Side-chain swaps in a minibinder against a LytTR family regulator

The target was a LytTR family transcriptional regulator from Emticicia, possibly a single domain of it: MKTIRISKKDISPQEILYLESQGNYTMVYLNGNRKTLSSRTLQIFEEKLKDYNFFRVNRSHIVNFAAIEWLSTSCKDMCILLKSAEQFSISRRRRKLLSNIKR

The starting design was a helical minibinder of 76 residues: SQKELEALKRFYQRELLNAALAAPPVITEKYFLMVIYLNSKLENAKSFKELEEAKKEMEEFKQELKEAKEEYDANQ

A model of the two together, with the target as the first chain:
């Protein structure tokens, strides 16, 4: 089982539900209502988590794909609903990329 | 009926998400965007014909995910 180092802790990616940008800091939300604050930016975490199924869904959030319960269209911009009940909009830029993926 | 159409949409949307969750850990941003695209197409289908078209695309994507998993497993 591989871990990554966050704020002097070794954390398994499977424990991470999502990450949220808070200025120049990143809050890492873990299962069991735990969280830890990192001095690294969200862009750094994108790279650290590139070999795991984490996806930058908007400017402020990276989401663990395994934490997703549902993809909803009940909000204006399409939302990701997590099993833990949090909800995040998918950015317009990411939705626009869908037209560039069609073959 | 409209009730049956909505039930099938939810069933296919769940199937899509489950297939993607079973994908190998190296799923790229392209696959995530494909999940979003197909989920939207399933949700927006207004007839059984449109839903069947979206389902066909979903099945093709599921086959692509299966092939990616086989390639990933062969390289471990």
């Amino acid at each position: 089982m591989k871990t990554i180092r966050i704020s002097k802790k070794d954390i398994s990616p499977q424990e991470i539900l999502y990450l949220e940008s808070q200025g120049n800091y990143t809050m890492v939300y873990l299962n069991g209502n735990r969280k830890t604050l990192s001095s690294r930016t969200l862009q750094i975490f994108e790279e650290k988590l590139k070999d795991y199924n984490f996806f930058r869904v908007n400017r402020s959030h990276i989401v663990n794909f395994a934490a997703i319960e549902w993809l909803s269209t009940s909000c204006k911009d399409m939302c990701i609903l997590l099993k833990s009940a949090e909800q995040f909009s998918i950015s317009r830029r990411r939705r626009k990329l869908l037209s560039n993926i069609k073959r | 009926s409209q009730k049956e159409l909505e039930a099938l949409k939810r069933f296919y949307q769940r199937e899509l998400l489950n297939a993607a969750l079973a994908a190998p850990p190296v799923i790229t941003e392209k696959y995530f965007l494909m999940v979003i695209y197909l989920n939207s197409k399933l949700e927006n289908a207004k007839s059984f014909k449109e839903l069947e078209e979206a389902k066909k695309e979903m099945e093709e994507f599921k086959q692509e995910l299966k092939e990616a998993k086989e390639e990933y497993d062969a390289n471990q």

All structures and binding outcomes described here were predicted by computer, not measured.

The binder met the target with two helices and the loop between them. On helix 1, Q13 and R14 lay against target W70, and R14 also formed a salt bridge with target E69 and a hydrogen bond to its backbone. Binder L17, A20 and L21 covered target F65, A66 and I68, while loop residues P24 and I27 made backbone hydrogen bonds to target N53. On helix 2, E29 paired with target R94, and F32 sat among target F55, V57 and F65. Binder L33 and I36 met a nonpolar patch around target L98, and binder N39 and E43 reached target L71 and T73.

Step 1. The swap L21Q, on helix 1, improved predicted binding. Leucine had rested on target F65 and A66. Glutamine kept the F65 contact and added hydrogen bonds to the backbone of target F65 and I68, probably satisfying polar groups that a hydrocarbon side chain could only cover. Binder E43 also gained a bond to the backbone of target T73. The swap was carried forward.

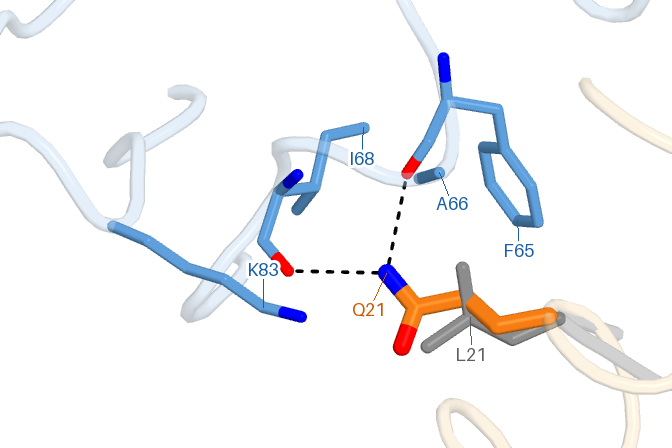
L21Q beside target F65, A66 and I68, with the old side chain in gray, the new one in orange and target residues in blue. Dashes in these pictures mark polar contacts in a single prediction; some don't hold up in repeat predictions, and the text doesn't count them.

Step 2. Together, R10A, Q13V and P24A scored below the best design so far and were dropped. Alanine at 10 nearly lost touch with target W70, although valine at 13 still met that ring and position 24 kept its backbone bond to target N53. Binder L17 and V35 came away from target F65. Thinner coverage of the two aromatic rings may explain the loss.

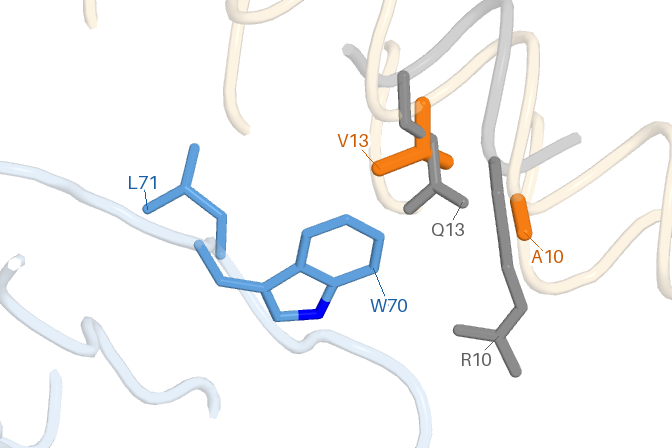
Q13V and R10A near target W70 and L71.

Step 3. R14E was predicted to weaken binding greatly and was discarded. Glutamate lost both the salt bridge and the backbone hydrogen bond to target E69, and only grazed target W70. Binder E43 also lost its bonds to target T73. Placing a negative charge beside target E69 likely turned attraction into repulsion.

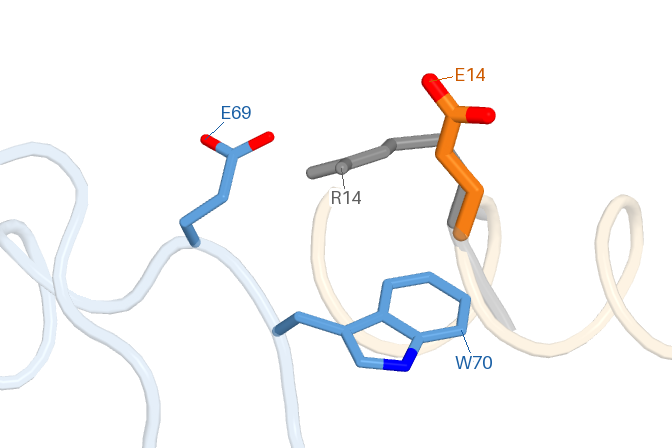
R14E next to target E69 and W70.

Step 4. The loop swap P25D left predicted binding about the same and was not kept. Proline had only brushed target D51, Y52 and N53, and aspartate likewise skimmed N53. With so little contact either way, the position appeared peripheral.

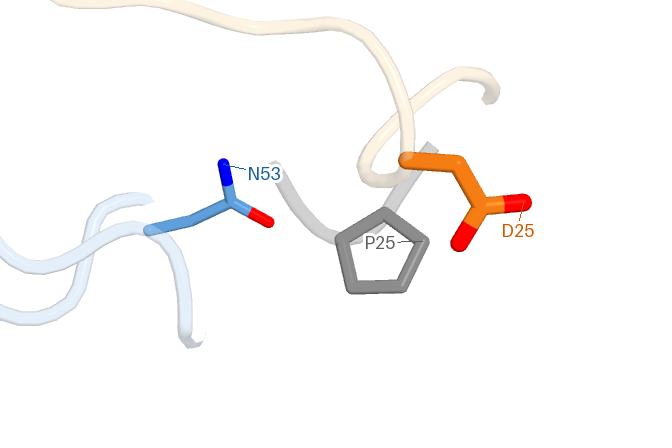
P25D alongside target N53.

Step 5. With Q13R, F32L and N39G, the modelled interaction became much weaker, so none was adopted. Arginine at 13 added a hydrogen bond to the backbone of target L71. On helix 2, however, leucine at 32 no longer reached target V57, and glycine at 39 gave up the packing and hydrogen bond that asparagine had made with target L71. Glycine also tends to destabilize helices. The helix 2 swaps were the likelier cause, though neither was tested alone.

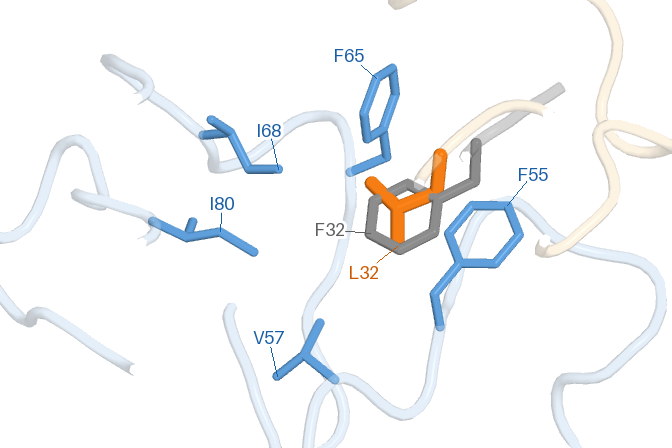
F32L among target F55, V57 and F65.

Step 6. The set R14I, Q21N and L33F scored far below the best design so far and was set aside. The binder could not be placed reliably, leaving the new contacts unknown. Isoleucine cannot reproduce arginine's salt bridge to target E69, and asparagine may be too short for the bonds that glutamine made, but the blame could not be divided.

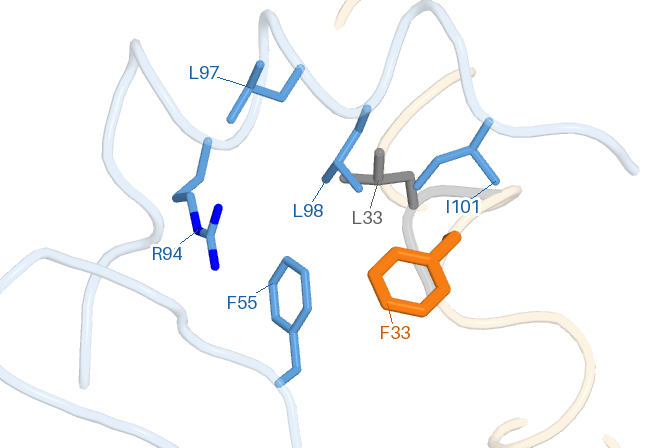
L33F with target R94, L97 and L98.

Step 7. Predicted binding was essentially unchanged by E29D, which was not retained. The shorter acid, near the start of helix 2, still formed the salt bridge with target R94, so either length seemed acceptable. Binder E43 lost its hydrogen bonds to target T73 at no evident cost.

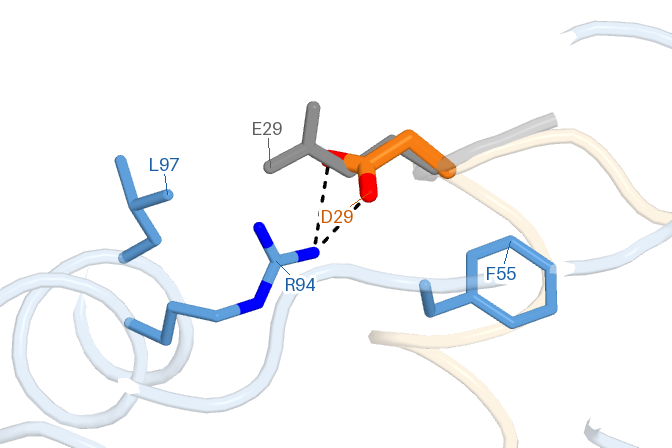
E29D near target F55, R94 and L97.

Step 8. Combining R14F, I27Y and N39F was computed to be unfavorable, and the swaps were dropped. Each ring found a surface: F14 on target W70, Y27 on target F55 and F65, and F39 on target W70 and L71. Yet the polar links to target E69, N53 and L71 all disappeared, and binder L17 shifted from target F65 and I68 to W70. Aromatic packing apparently did not make up for these losses.

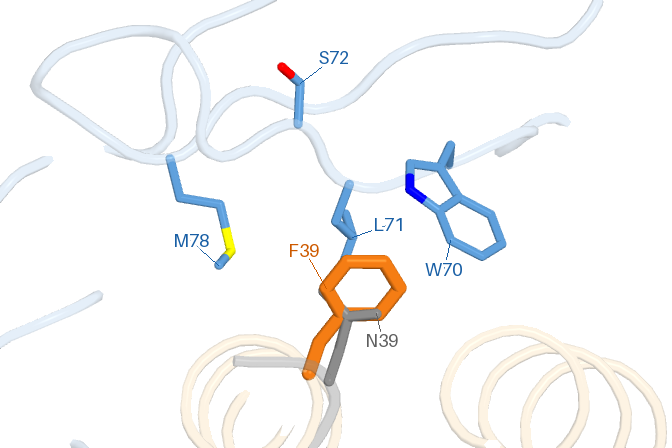
N39F beside target W70, L71, S72 and M78.

Step 9. R10Y scored about level with the best design so far and was not taken up. Tyrosine lay against target W70 as arginine had. Both a guanidinium group and an aromatic ring can stack on tryptophan, which may be why they were interchangeable at this helix 1 site.

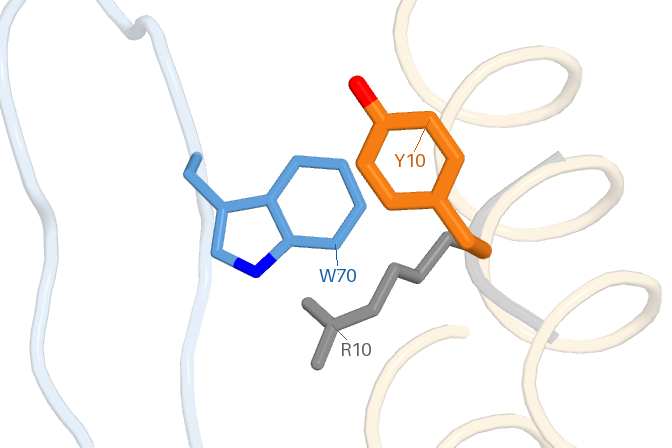
R10Y next to target W70.

Step 10. E43V made little difference to predicted binding, and glutamate stayed. Valine still touched target T73 from helix 2, but its side chain could not form the hydrogen bonds. As in step 7, these bonds seemed to be worth little, perhaps because water competes for them.

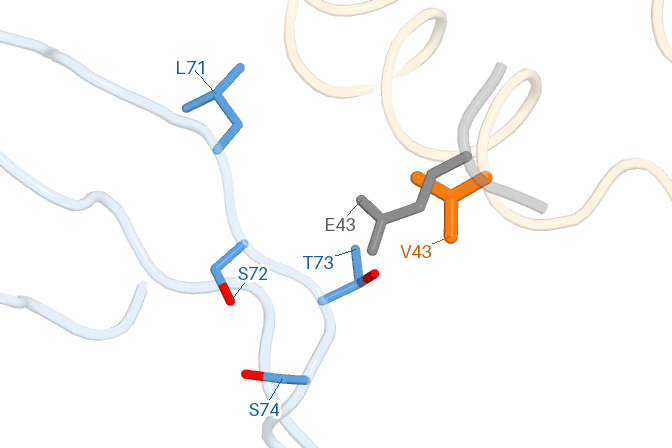
E43V by target S72, T73 and S74.

Step 11. L33W was predicted to strengthen binding and was carried forward with Q21. Leucine had contacted target L97 and L98 from helix 2, and tryptophan kept both while extending to target I90 and R94. The broad indole ring probably filled this largely nonpolar site more completely. Binder I36 also gained contact with target L71, whereas binder E29 lost its salt bridge to target R94, suggesting that this pair was dispensable.

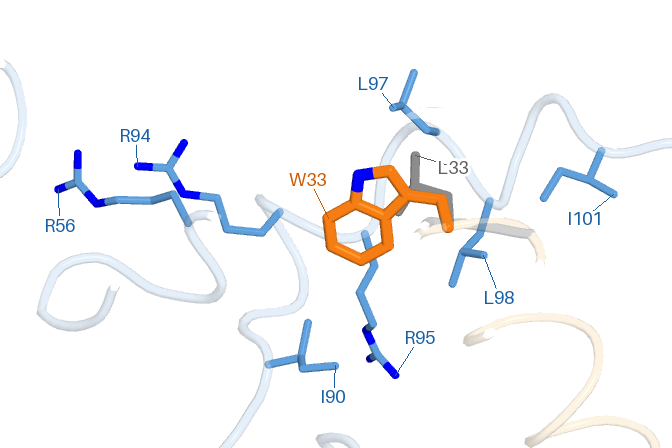
L33W among target I90, R94, L97 and L98.

Step 12. Q13S, M34L and V35I sharply reduced predicted binding and were rejected. Serine still met target W70, leucine at 34 drew back from target I101, and isoleucine at 35 settled onto target F65. Binder I27 lost contact with target F55. These modest shifts did not explain so large a drop.

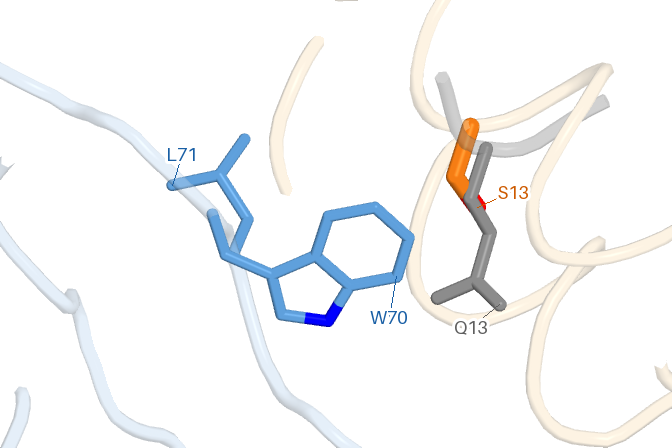
Q13S near target W70 and L71.

Step 13. After Q13R, P24K and E43D, the modelled interaction got stronger, and all three were kept. Arginine stayed on target W70 and reached further to hydrogen-bond with target T73 and the backbone of L71. Where proline had by now only skimmed target N53, lysine made a backbone bond to it and lay against both N53 and target A66. Aspartate retained a bond to target T73. The longer side chains at 13 and 24 plausibly helped, but no swap was isolated. Q13R had also appeared in step 5, which pointed further to its companions as the problem there.

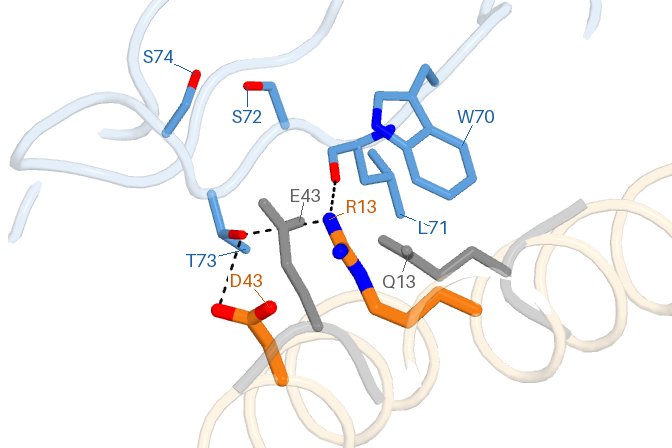
E43D and Q13R around target W70, L71 and T73.

Step 14. S40A was computed to be roughly neutral and was not kept. Serine and alanine both sat at the limit of contact with target M78, so removing the hydroxyl from this helix 2 position changed little at the interface.

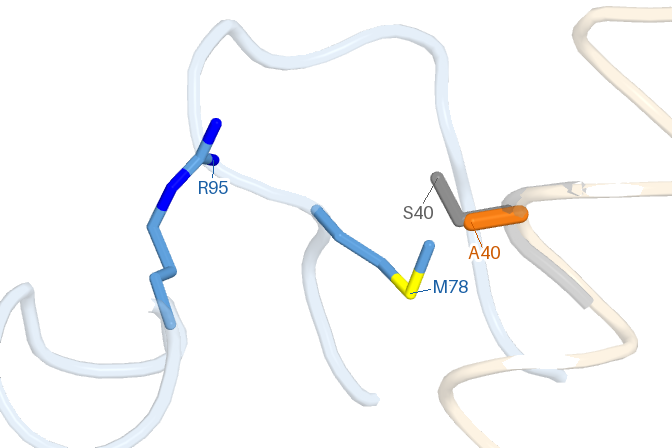
S40A with target M78 and R95.

Step 15. R14K, W33Y and I36V reduced predicted binding and were discarded. Lysine preserved arginine's contacts with target E69 and W70. Tyrosine gained a hydrogen bond to the backbone of target R56 but left target I90, and valine fell short of target L71 and L98. Binder R13 also lost its bond to target T73. The smaller side chains at 33 and 36 may have underfilled the patch, though a cost from lysine could not be excluded.

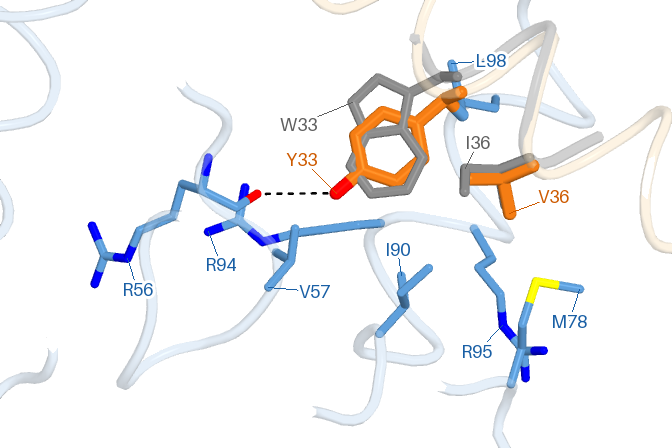
W33Y and I36V among target R56, M78, I90, R94 and L98.

Step 16. The binder swap E53K left the modelled interaction about as strong as before and was not adopted. Neither residue made lasting contact with the target from this position on helix 3, which probably explains why reversing the charge mattered so little.

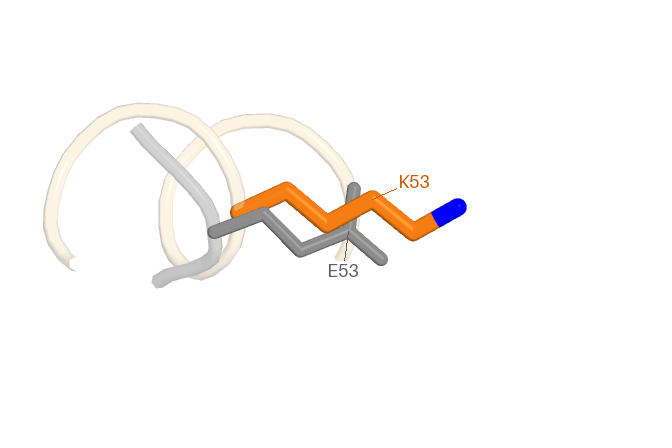
E53K on the binder, with no target residue close enough to draw.

Step 17. Y31R, M34E and S40A, all on helix 2, scored above the best design so far and were carried forward. None of the new side chains held a steady contact with the target, and methionine's contact with target K102 was lost. Binder W33 moved from target L98 to V57, and binder I36 left target M78 and I90. The contacts did not account for the gain. Since S40A alone had been neutral, placing charged residues at the apparently exposed positions 31 and 34 may have contributed.

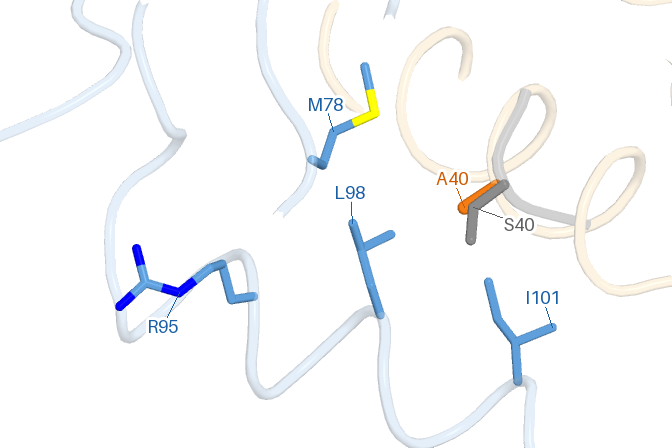
S40A with target M78, R95, L98 and I101.

Step 18. R14L, A20E and Y37K were computed to be strongly unfavorable and were dropped. No dependable arrangement of the complex emerged, so any explanation rested on the old contacts. Leucine removed the charge that had paired with target E69. The other swaps put charges where alanine had met target F65 and where tyrosine had met target L98 and I101, all nonpolar surfaces.

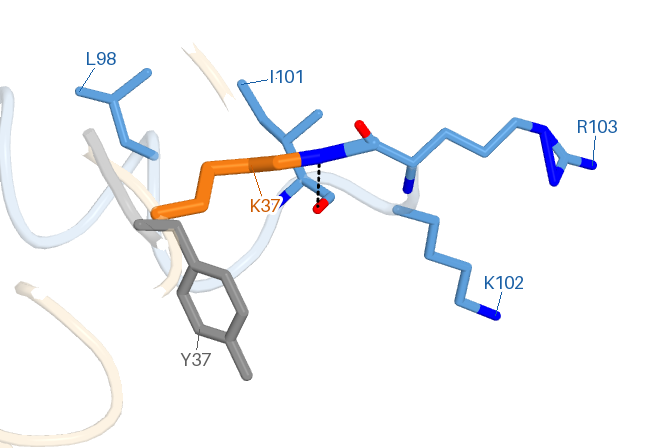
Y37K near target L98, I101 and K102.

The best design overall came from step 17 and scored far above the start in predicted binding. It carried Q13R, L21Q, P24K, Y31R, L33W, M34E, S40A and E43D.

Final sequence: SQKELEALKRFYRRELLNAAQAAKPVITEKRFWEVIYLNAKLDNAKSFKELEEAKKEMEEFKQELKEAKEEYDANQ

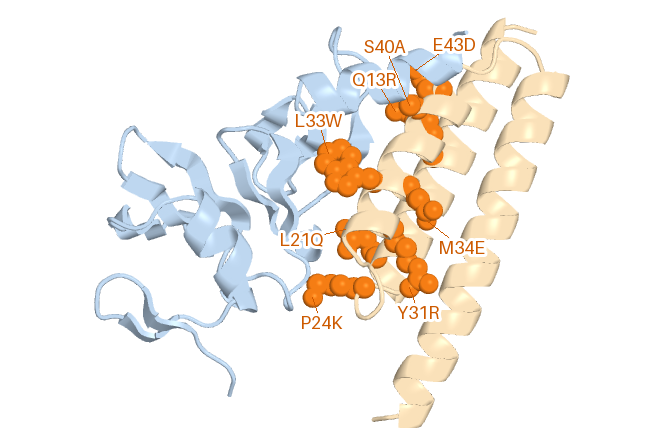
The whole final complex, with the target in pale blue, the binder in pale orange and side chains that differ from the start as orange spheres.

The predictions favored a binder that combined polar links to the target's F65 to T73 stretch with bulky packing on the neighboring nonpolar surface. On helix 1, this meant arginine at 14 for target E69 and W70, and glutamine at 21 for the target backbone, each supported by a single swap. Arginine at 13 and lysine at loop position 24 were favored as part of a group, with binder positions 24 and 27 making backbone bonds to target N53. On helix 2, the clearest preference was for tryptophan at 33, against target I90 and R94. The best design also kept nonpolar or aromatic side chains at 17, 20, 27, 32, 36 and 37, and asparagine at 39 for target L71.

Binder positions 10, 25, 29, 40, 43 and 53 tolerated the single swaps tried. The clearest thing to avoid was an acid at 14, and every design that replaced that arginine had weaker predicted binding. Less directly, the grouped swaps argued against shrinking 32, 33 or 36, removing the hydrogen bond at 39, or putting charges at 20 and 37.